# Designing a minibinder against an ArsR family regulator

The target is a DNA-binding transcriptional regulator of the ArsR family from Actinomycetospora, possibly just one domain of the protein.

Target sequence: MDDELSRAFAALADPIRRDIVARLTADDMTVTELAAHHAVSLQAVSKHLRVLEAAGLISRRRDGQQRWAHLEVDVFDLLTGWIDTYRRRAELRHQRLDDVLRRQP

Starting binder, a 65-residue miniprotein: MKKSKKEKRRKRRIKIILEAFATAVERAEKETGGKIDAEKIFEFFFVKYEKALEALEEKEEKEKQ

Folding the sequences together gives this model.
């Protein structure tokens, strides 16, 4: 599995992180604004943003006392290409991975 | 320059990815009844994603004509 694609899929498996990305498609948002939309603490939102940032899907910046999140739209173009490539490889890898896992008692 | 139109299309594709993922996870959870099956998640995701992307591209081609 491609390491970058694996991180992106893991980051998007969480429904809160998917909602964060969806909101950022409209505009940059602060940590405070994102926390207000979800029933979670500022600390929990920051953890979600860190996962998204590690996957390259967002960037964060400070502007004065505000912490902003920004959607990396260009990275999603790359993700589309990786999804197509991974689909072909995943069919082969899942067959091989299943075989390996069956052999390991 | 016409960045807003290109950016709108790119953001529509992002929303397709998000919806396909949500559908795939939800269906995989319903079908496993136990452990999450990564192969089923990827299978549902790609089917939904490819269909939605094709529909979007067809709509965009008609708008150019």
């Amino acid at each position: 599995m491609d390491d970058e694609l694996s991180r992106a899929f893991a980051a998007l498996a969480d429904p809160i992180r998917r909602d964060i990305v969806a909101r950022l498609t409209a505009d940059d948002m602060t940590v405070t604004e994102l926390a207000a939309h979800h029933a979670v603490s500022l600390q929990a939102v920051s953890k979600h943003l860190r996962v998204l940032e590690a996957a390259g899907l967002i960037s964060r910046r400070r502007d004065g006392q505000q912490r902003w999140a920004h959607l990396e739209v260009d990275v999603f173009d790359l993700l589309t290409g990786w999804i197509d490539t991974y689909r072909r490889r995943a069919e082969l890898r899942h067959q091989r991975l299943d075989d390996v896992l069956r052999r390991q008692p | 320059m016409k960045k807003s139109k290109k950016e709108k299309r790119r953001k529509r594709r992002i929303k397709i990815i998000l919806e396909a993922f949500a559908t795939a996870v939800e269906r995989a959870e319903k079908e496993t009844g136990g452990k999450i099956d990564a192969e089923k998640i990827f299978e549902f995701f790609f089917v939904k994603y490819e269909k939605a992307l094709e529909a979007l591209e067809e709509k965009e081609e008609k708008e150019k004509q």

The site is mostly helical. It includes the target's nonpolar Phe9, Leu12, Ala13, Val21, Ala22, Val73, Phe76 and Ile83, along with its charged Arg18, Asp74, Asp77 and Arg87. The binder meets it with two helices.

All structures and effects on binding described here are computed estimates, and none has been measured. Each variant makes changes to the template, meaning the best binder so far, and is compared with it.

## 1. What follows from changing lysine 15 to leucine, valine 25 to isoleucine and phenylalanine 46 to leucine?

This variant is predicted to strengthen binding and becomes the template. On the first helix, Leu15 rests against the target's Ala22, where lysine only grazed Thr25, and Ile25 reaches the target's Ala13. On the second, Leu46 keeps the target's Tyr86 but gives up Ile83. Better coverage of the small nonpolar alanines may explain the gain, though no single change can claim it.

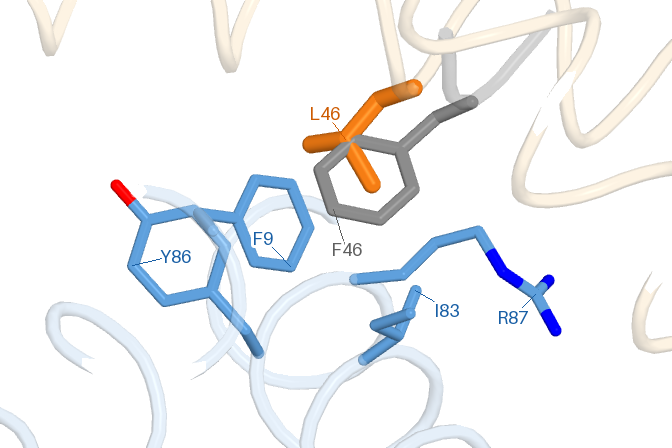
Phenylalanine 46 to leucine, with the old side chain gray, the new one orange, and the target's Phe9, Ile83, Tyr86 and Arg87 blue. Dashes in these pictures mark polar contacts in a single prediction; the discussion ignores those that don't recur across predictions.

## 2. How does the binder respond to lysine 11 to serine and isoleucine 14 to methionine?

Affinity is expected to fall sharply, and no reliable bound arrangement emerges. In the template, Lys11 hydrogen-bonds to the backbone of the target's Thr25, while Ile14 nestles among its Thr25, Val73 and Phe76. Serine may be too short for the first job, or flexible methionine ill suited to the second.

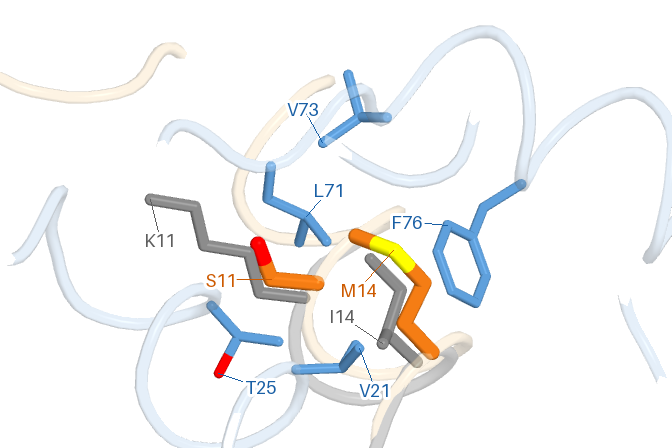
Isoleucine 14 to methionine and lysine 11 to serine, near the target's Thr25, Val73 and Phe76.

## 3. What about leucine 18 to valine, phenylalanine 42 to tyrosine, phenylalanine 45 to tyrosine and glutamate 50 to arginine?

Together they are predicted to weaken binding greatly, leaving the binder's placement uncertain. Valine shortens a side chain that spans the target's Leu12, Arg18, Val21 and Ala22. The tyrosines bring hydroxyls to rings that lie against the target's Phe9, and arginine replaces a salt bridge to its Arg87 with a like charge. Any of these could be costly.

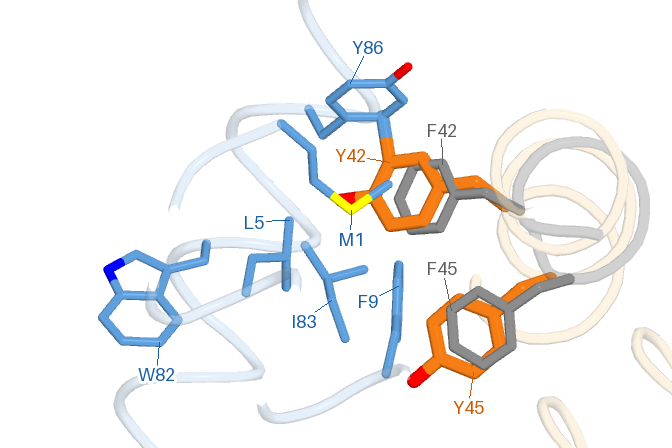
Phenylalanine 42 to tyrosine and phenylalanine 45 to tyrosine, near the target's Leu5, Phe9, Ile83 and Tyr86.

## 4. Suppose we change arginine 13 to phenylalanine, phenylalanine 21 to alanine and phenylalanine 45 to leucine?

The variant is expected to reduce affinity. Phe13 meets the target's Thr80 but forfeits a salt bridge to Asp84. Ala21 no longer reaches the target's Phe9, Leu12 and Ala13, whereas Leu45 retains its partners, Phe9 and Ile83. The binder shifts, perhaps to fill the space left at position 21.

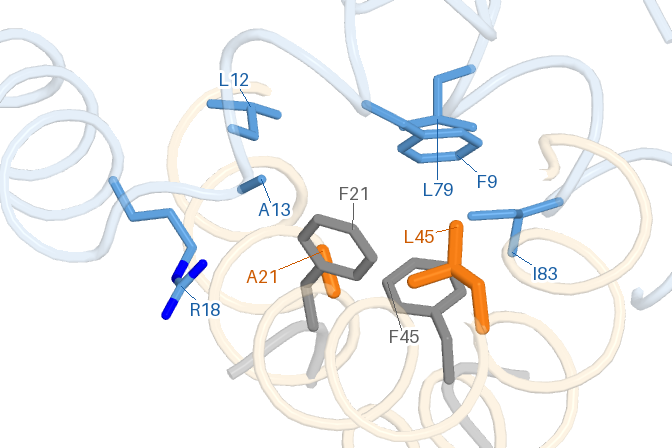
Phenylalanine 45 to leucine and phenylalanine 21 to alanine, near the target's Phe9, Leu12, Ala13 and Ile83.

## 5. And arginine 13 to phenylalanine, with phenylalanine 21 to arginine and phenylalanine 45 to tyrosine?

Binding is predicted to weaken severely, with no trustworthy complex to inspect. Arg21 would bring a charge to a nonpolar patch close to the target's own Arg18, a plausible penalty. The lost salt bridge at 13 and the added hydroxyl at 45 may also contribute.

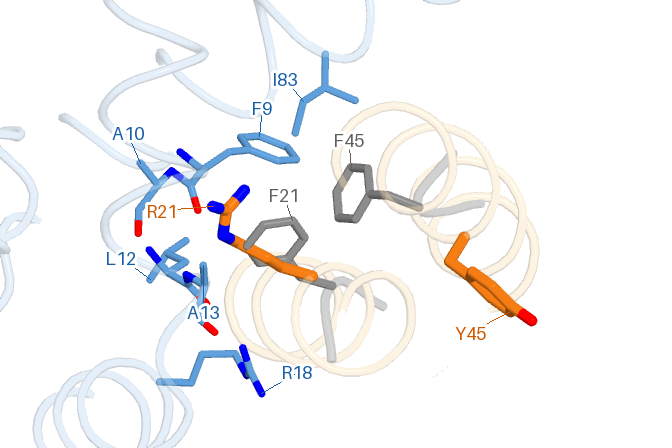
Phenylalanine 21 to arginine and phenylalanine 45 to tyrosine, laid onto the earlier design's pose near the target's Phe9, Leu12, Arg18 and Ile83.

## 6. What comes of lysine 11 to glutamate, phenylalanine 21 to methionine and phenylalanine 45 to histidine?

Lower affinity is expected. Glu11 still touches the target's Thr25 but cannot donate lysine's hydrogen bond. Met21 stays against the target's Phe9 and Leu12, while the more polar His45 loses its hold on Phe9 and Ile83. The binder moves, and its Phe42 and Tyr49 leave the target's Tyr86 and Ile83, suggesting a less well seated second helix.

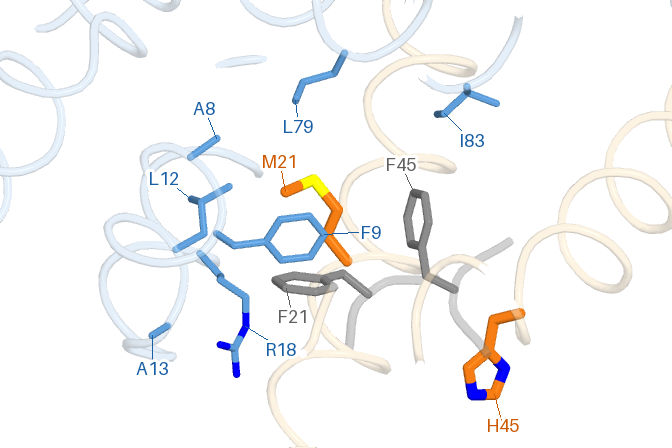
Phenylalanine 21 to methionine and phenylalanine 45 to histidine, near the target's Ala8, Phe9, Leu12 and Ile83.

## 7. What if we change lysine 35 to glutamate, lysine 40 to glutamate and glutamate 50 to aspartate?

Predicted binding stays about the same, and the template is kept. Positions 35 and 40 make no lasting contact with the target. Asp50 preserves the salt bridge to the target's Arg87 and avoids the like charge of Glu91, but the binder's Leu46 slips off the target's Tyr86.

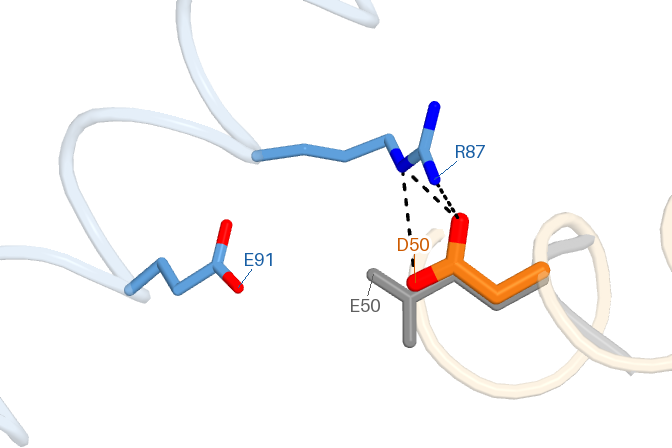
Glutamate 50 to aspartate, near the target's Arg87 and Glu91.

## 8. Where do isoleucine 25 to glutamine and leucine 46 to phenylalanine take us?

Affinity is expected to hold roughly steady, so neither change is adopted. Gln25 trades nonpolar contact for hydrogen bonds to the target's Arg18 and Ala13 backbone. Phe46 spreads over the target's Ile83, Tyr86 and Arg87. Extra contacts need not pay, perhaps because polar groups must shed water to form them.

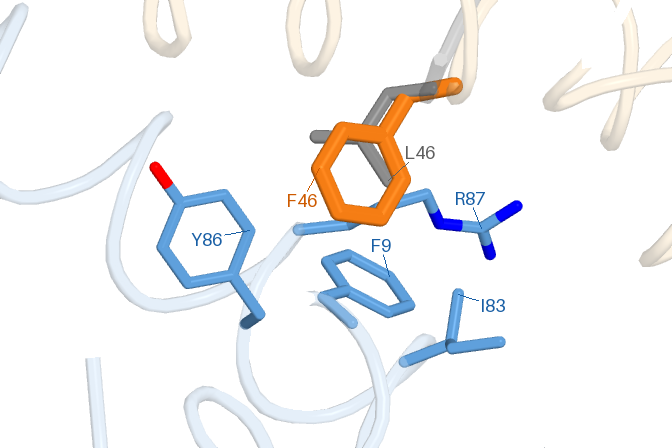
Leucine 46 to phenylalanine, near the target's Ile83, Tyr86 and Arg87.

## 9. What happens with alanine 22 to glycine, glutamate 50 to aspartate and leucine 53 to methionine?

The combination is predicted to strengthen binding and takes over as the template. Gly22 only brushes the target's Arg18, where alanine lay against it, Asp50 keeps the salt bridge to Arg87, and Met53 has no steady partner. Avoiding the target's Glu91 may help, but Asp50 brought no net gain in variant 7, so the contacts leave this result largely unexplained.

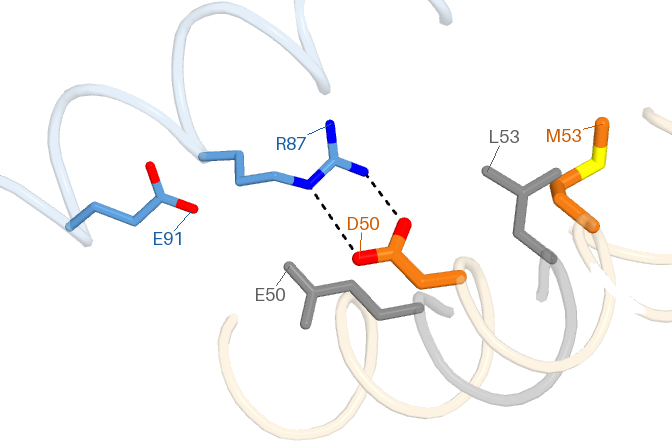
Glutamate 50 to aspartate and leucine 53 to methionine, with the target's Arg87 and Glu91.

## 10. How do arginine 10 to glutamine and glutamate 43 to histidine fare?

They are expected to reduce affinity. Arg10 forms salt bridges with the target's Asp74 and Asp77, and neutral glutamine replaces these with a hydrogen bond to Asp77. Since position 43 stays clear of the target, the lost charge pairing is the likelier cause.

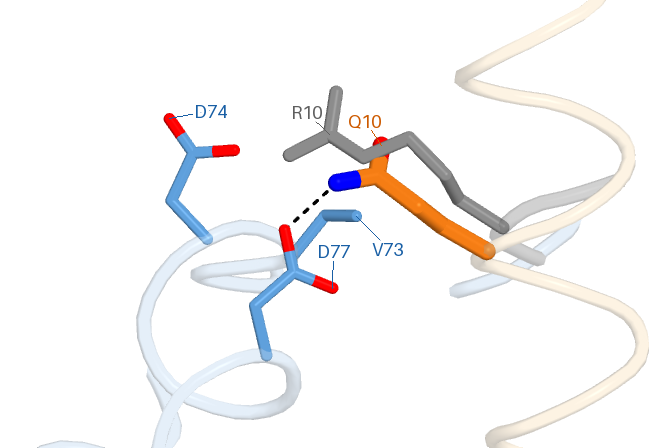
Arginine 10 to glutamine, near the target's Val73, Asp74 and Asp77.

## 11. What about isoleucine 14 to valine, leucine 15 to glutamate and tyrosine 49 to leucine?

A large loss of binding is predicted, and the binder cannot be placed with confidence. Glu15 would set a charge against the target's nonpolar Ala22. Val14 and Leu49 offer smaller side chains to the target's Phe76 and Ile83, respectively. The charge is a natural suspect, though it is not tested alone.

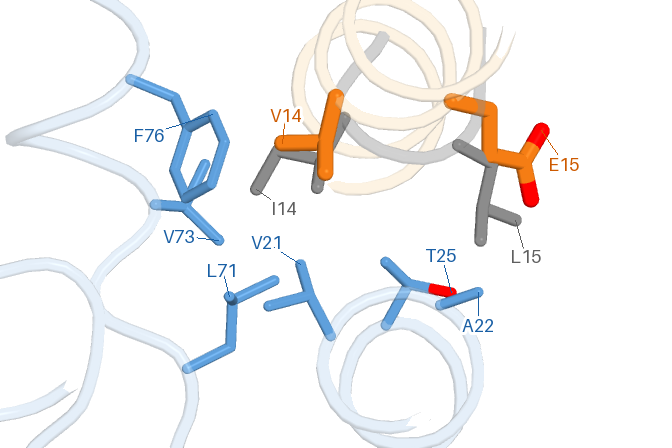
Isoleucine 14 to valine and leucine 15 to glutamate, near the target's Ala22, Thr25, Val73 and Phe76.

## 12. Suppose we combine arginine 10 to glutamine, phenylalanine 21 to histidine, phenylalanine 45 to asparagine and aspartate 50 to proline?

This is expected to reduce affinity drastically. Gln10 and Pro50 give up salt bridges, and proline tends to disturb a helix. His21 gains a hydrogen bond to the backbone of the target's Phe9, but Asn45 scarcely reaches that residue and loses Ile83. The new bond apparently cannot offset these losses.

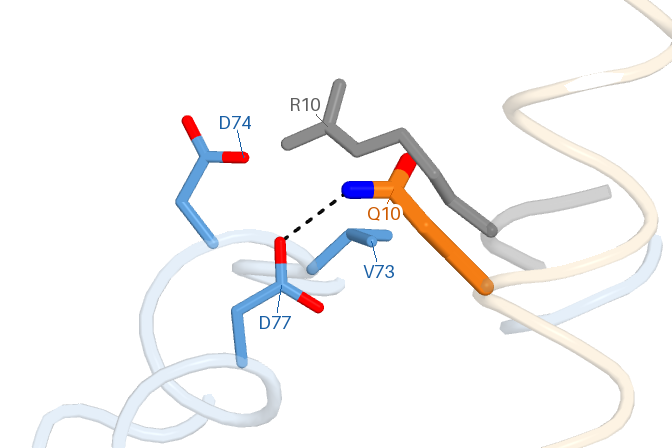
Arginine 10 to glutamine, with the target's Val73, Asp74 and Asp77.

## 13. What follows from leucine 18 to tyrosine, isoleucine 25 to alanine and glutamate 39 to phenylalanine?

Much weaker binding is predicted, without a dependable bound structure. Tyrosine may be too bulky for Leu18's place among the target's Leu12, Arg18, Val21 and Ala22. Ala25 offers less surface to the target's Ala13, and Phe39 cannot keep glutamate's salt bridge to Arg93.

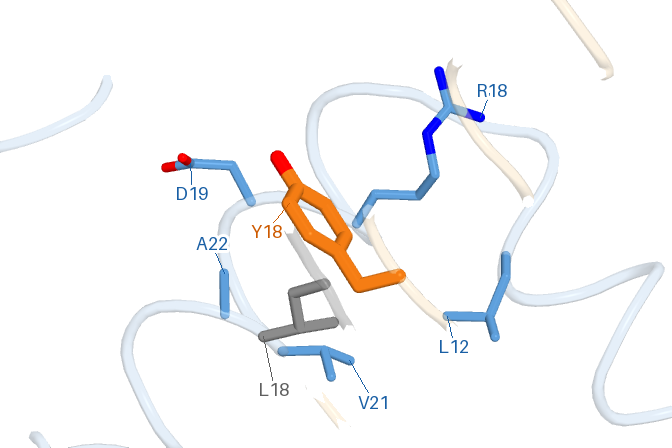
Leucine 18 to tyrosine, near the target's Leu12, Arg18, Val21 and Ala22.

## 14. How does the binder respond to lysine 2 to threonine and glutamate 7 to methionine?

The pair is expected to enhance affinity, giving a new template. Thr2 stays off the target, and Met7, like glutamate, only skims the target's Val73. Elsewhere, the binder's Ile17 and Asp50 settle against the target's Ile83 and Arg87. Removing a negative charge from the vicinity of the target's Asp74 might help, but the contacts offer no clear explanation.

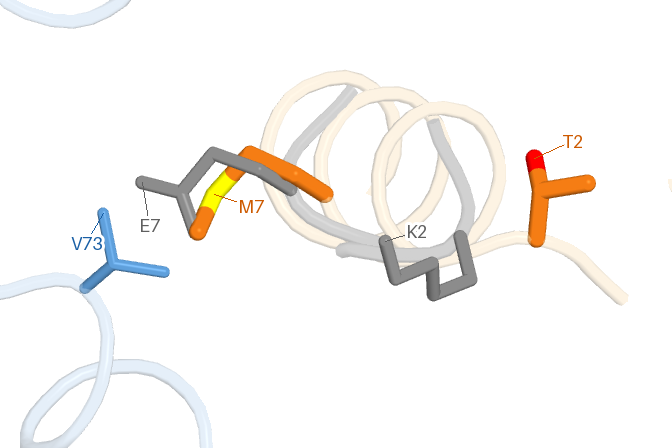
Glutamate 7 to methionine and lysine 2 to threonine, with the target's Val73.

## 15. What comes of isoleucine 14 to valine, isoleucine 16 to valine, phenylalanine 21 to tyrosine and alanine 38 to leucine?

These changes are predicted to strengthen binding, and all four enter the template. Tyr21 keeps the ring against the target's Phe9, Leu12 and Ala13 while adding a hydrogen bond to the Phe9 backbone, a plausible source of the gain. Val14 exchanges the target's Val73 for Leu71, so valine alone probably does not explain variant 11. Positions 16 and 38 make no sustained contact.

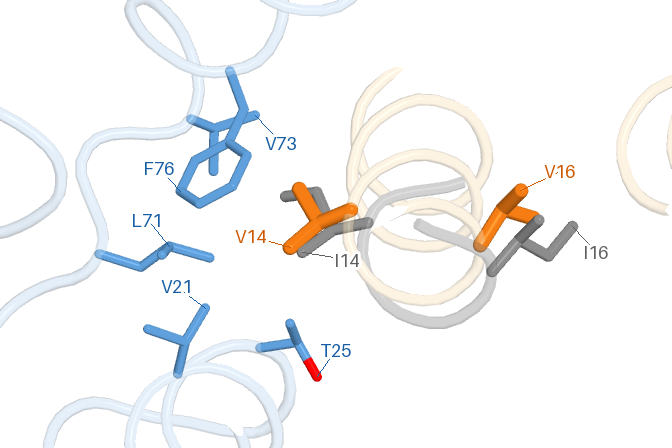
Isoleucine 14 to valine and isoleucine 16 to valine, with the target's Thr25, Leu71, Val73 and Phe76.

## 16. What if we change lysine 5 to glutamine, tyrosine 21 to phenylalanine, tyrosine 49 to leucine and glutamate 58 to alanine?

Affinity is expected to drop. Phe21 loses the backbone hydrogen bond and its contact with the target's Ala13. Leu49 holds the target's Ile83 but no longer reaches Arg87. Positions 5 and 58 lie off the interface, which points to one or both tyrosines.

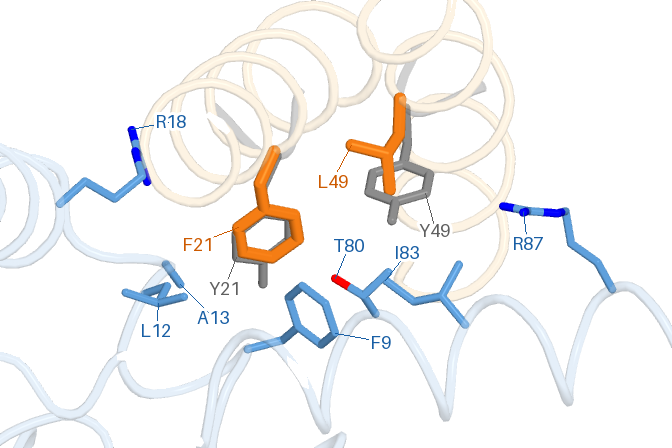
Tyrosine 21 to phenylalanine and tyrosine 49 to leucine, near the target's Phe9, Ala13, Ile83 and Arg87.

## 17. And tyrosine 21 to asparagine, isoleucine 25 to leucine and phenylalanine 42 to leucine?

The variant is predicted to weaken binding markedly. Asn21 touches only the target's Phe9, without the hydrogen bond. Leu42 keeps the target's Tyr86 but abandons Met1, Leu5 and Phe9, while Leu25 still meets Ala13. The binder shifts, probably because both rings that flanked the target's Phe9 from these positions are gone.

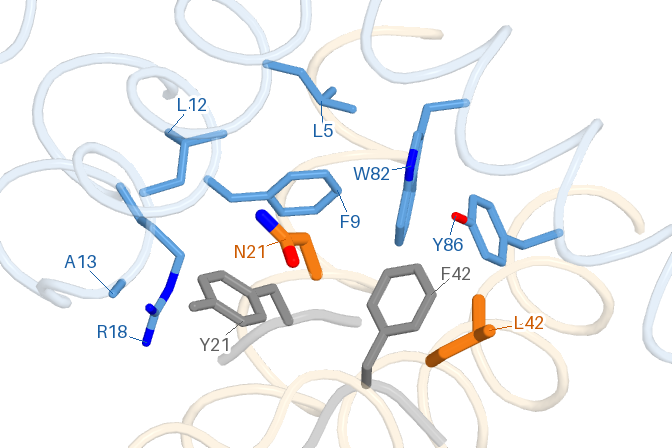
Phenylalanine 42 to leucine and tyrosine 21 to asparagine, near the target's Leu5, Phe9, Leu12 and Tyr86.

## 18. What happens with valine 14 to isoleucine, valine 47 to proline, tyrosine 49 to leucine and glutamate 54 to alanine?

Little difference in affinity is expected, and the template stands. Ile14 returns to the target's Val73, Leu49 again loses Arg87, and positions 47 and 54 stay off the target. The binder's Leu38 gains the target's Met1 and Ser6, while its Ile17 and Asp50 lose some packing. With Leu49 tolerated here, the loss of Tyr21 looks the likelier explanation for variant 16.

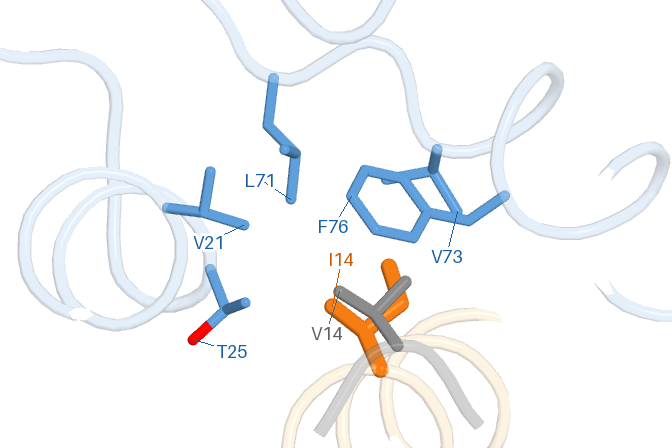
Valine 14 to isoleucine, near the target's Thr25, Leu71, Val73 and Phe76.

## What this target wants from a binder

The best design is variant 15, which also carries the changes from variants 1, 9 and 14. It is predicted to bind far more strongly than the starting binder, with a confidently modelled interface.

Final sequence: MTKSKKMKRRKRRVLVILEAYGTAIERAEKETGGKIDLEKIFEFFLVKYDKAMEALEEKEEKEKQ

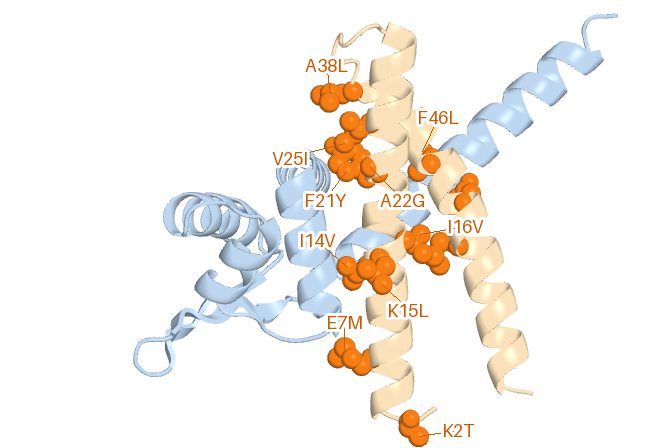
The final complex, with the target pale blue, the binder pale orange and side chains that differ from the start as orange spheres.

Because the changes come in groups, preferences at single positions remain inferences. The predictions favor aromatic binder residues around the target's Phe9: phenylalanines at 42 and 45, and a tyrosine at 21 that both covers the nonpolar patch and hydrogen-bonds to the backbone. Along the first helix they favor leucines at 15 and 18 against the target's Ala22, and valine or isoleucine at 14 against its Phe76.

Around this core, they favor the binder's Arg10 for the target's Asp74 and Asp77, Lys11 for the Thr25 backbone, and an acidic residue at 50 for Arg87. Binder positions 25, 46 and 49 appear more forgiving.

The predictions argue against small or charged residues at binder position 21, polar groups at 45, a charge at 15, resizing Leu18 or Phe42, and giving up the salt bridges at 10 and 50.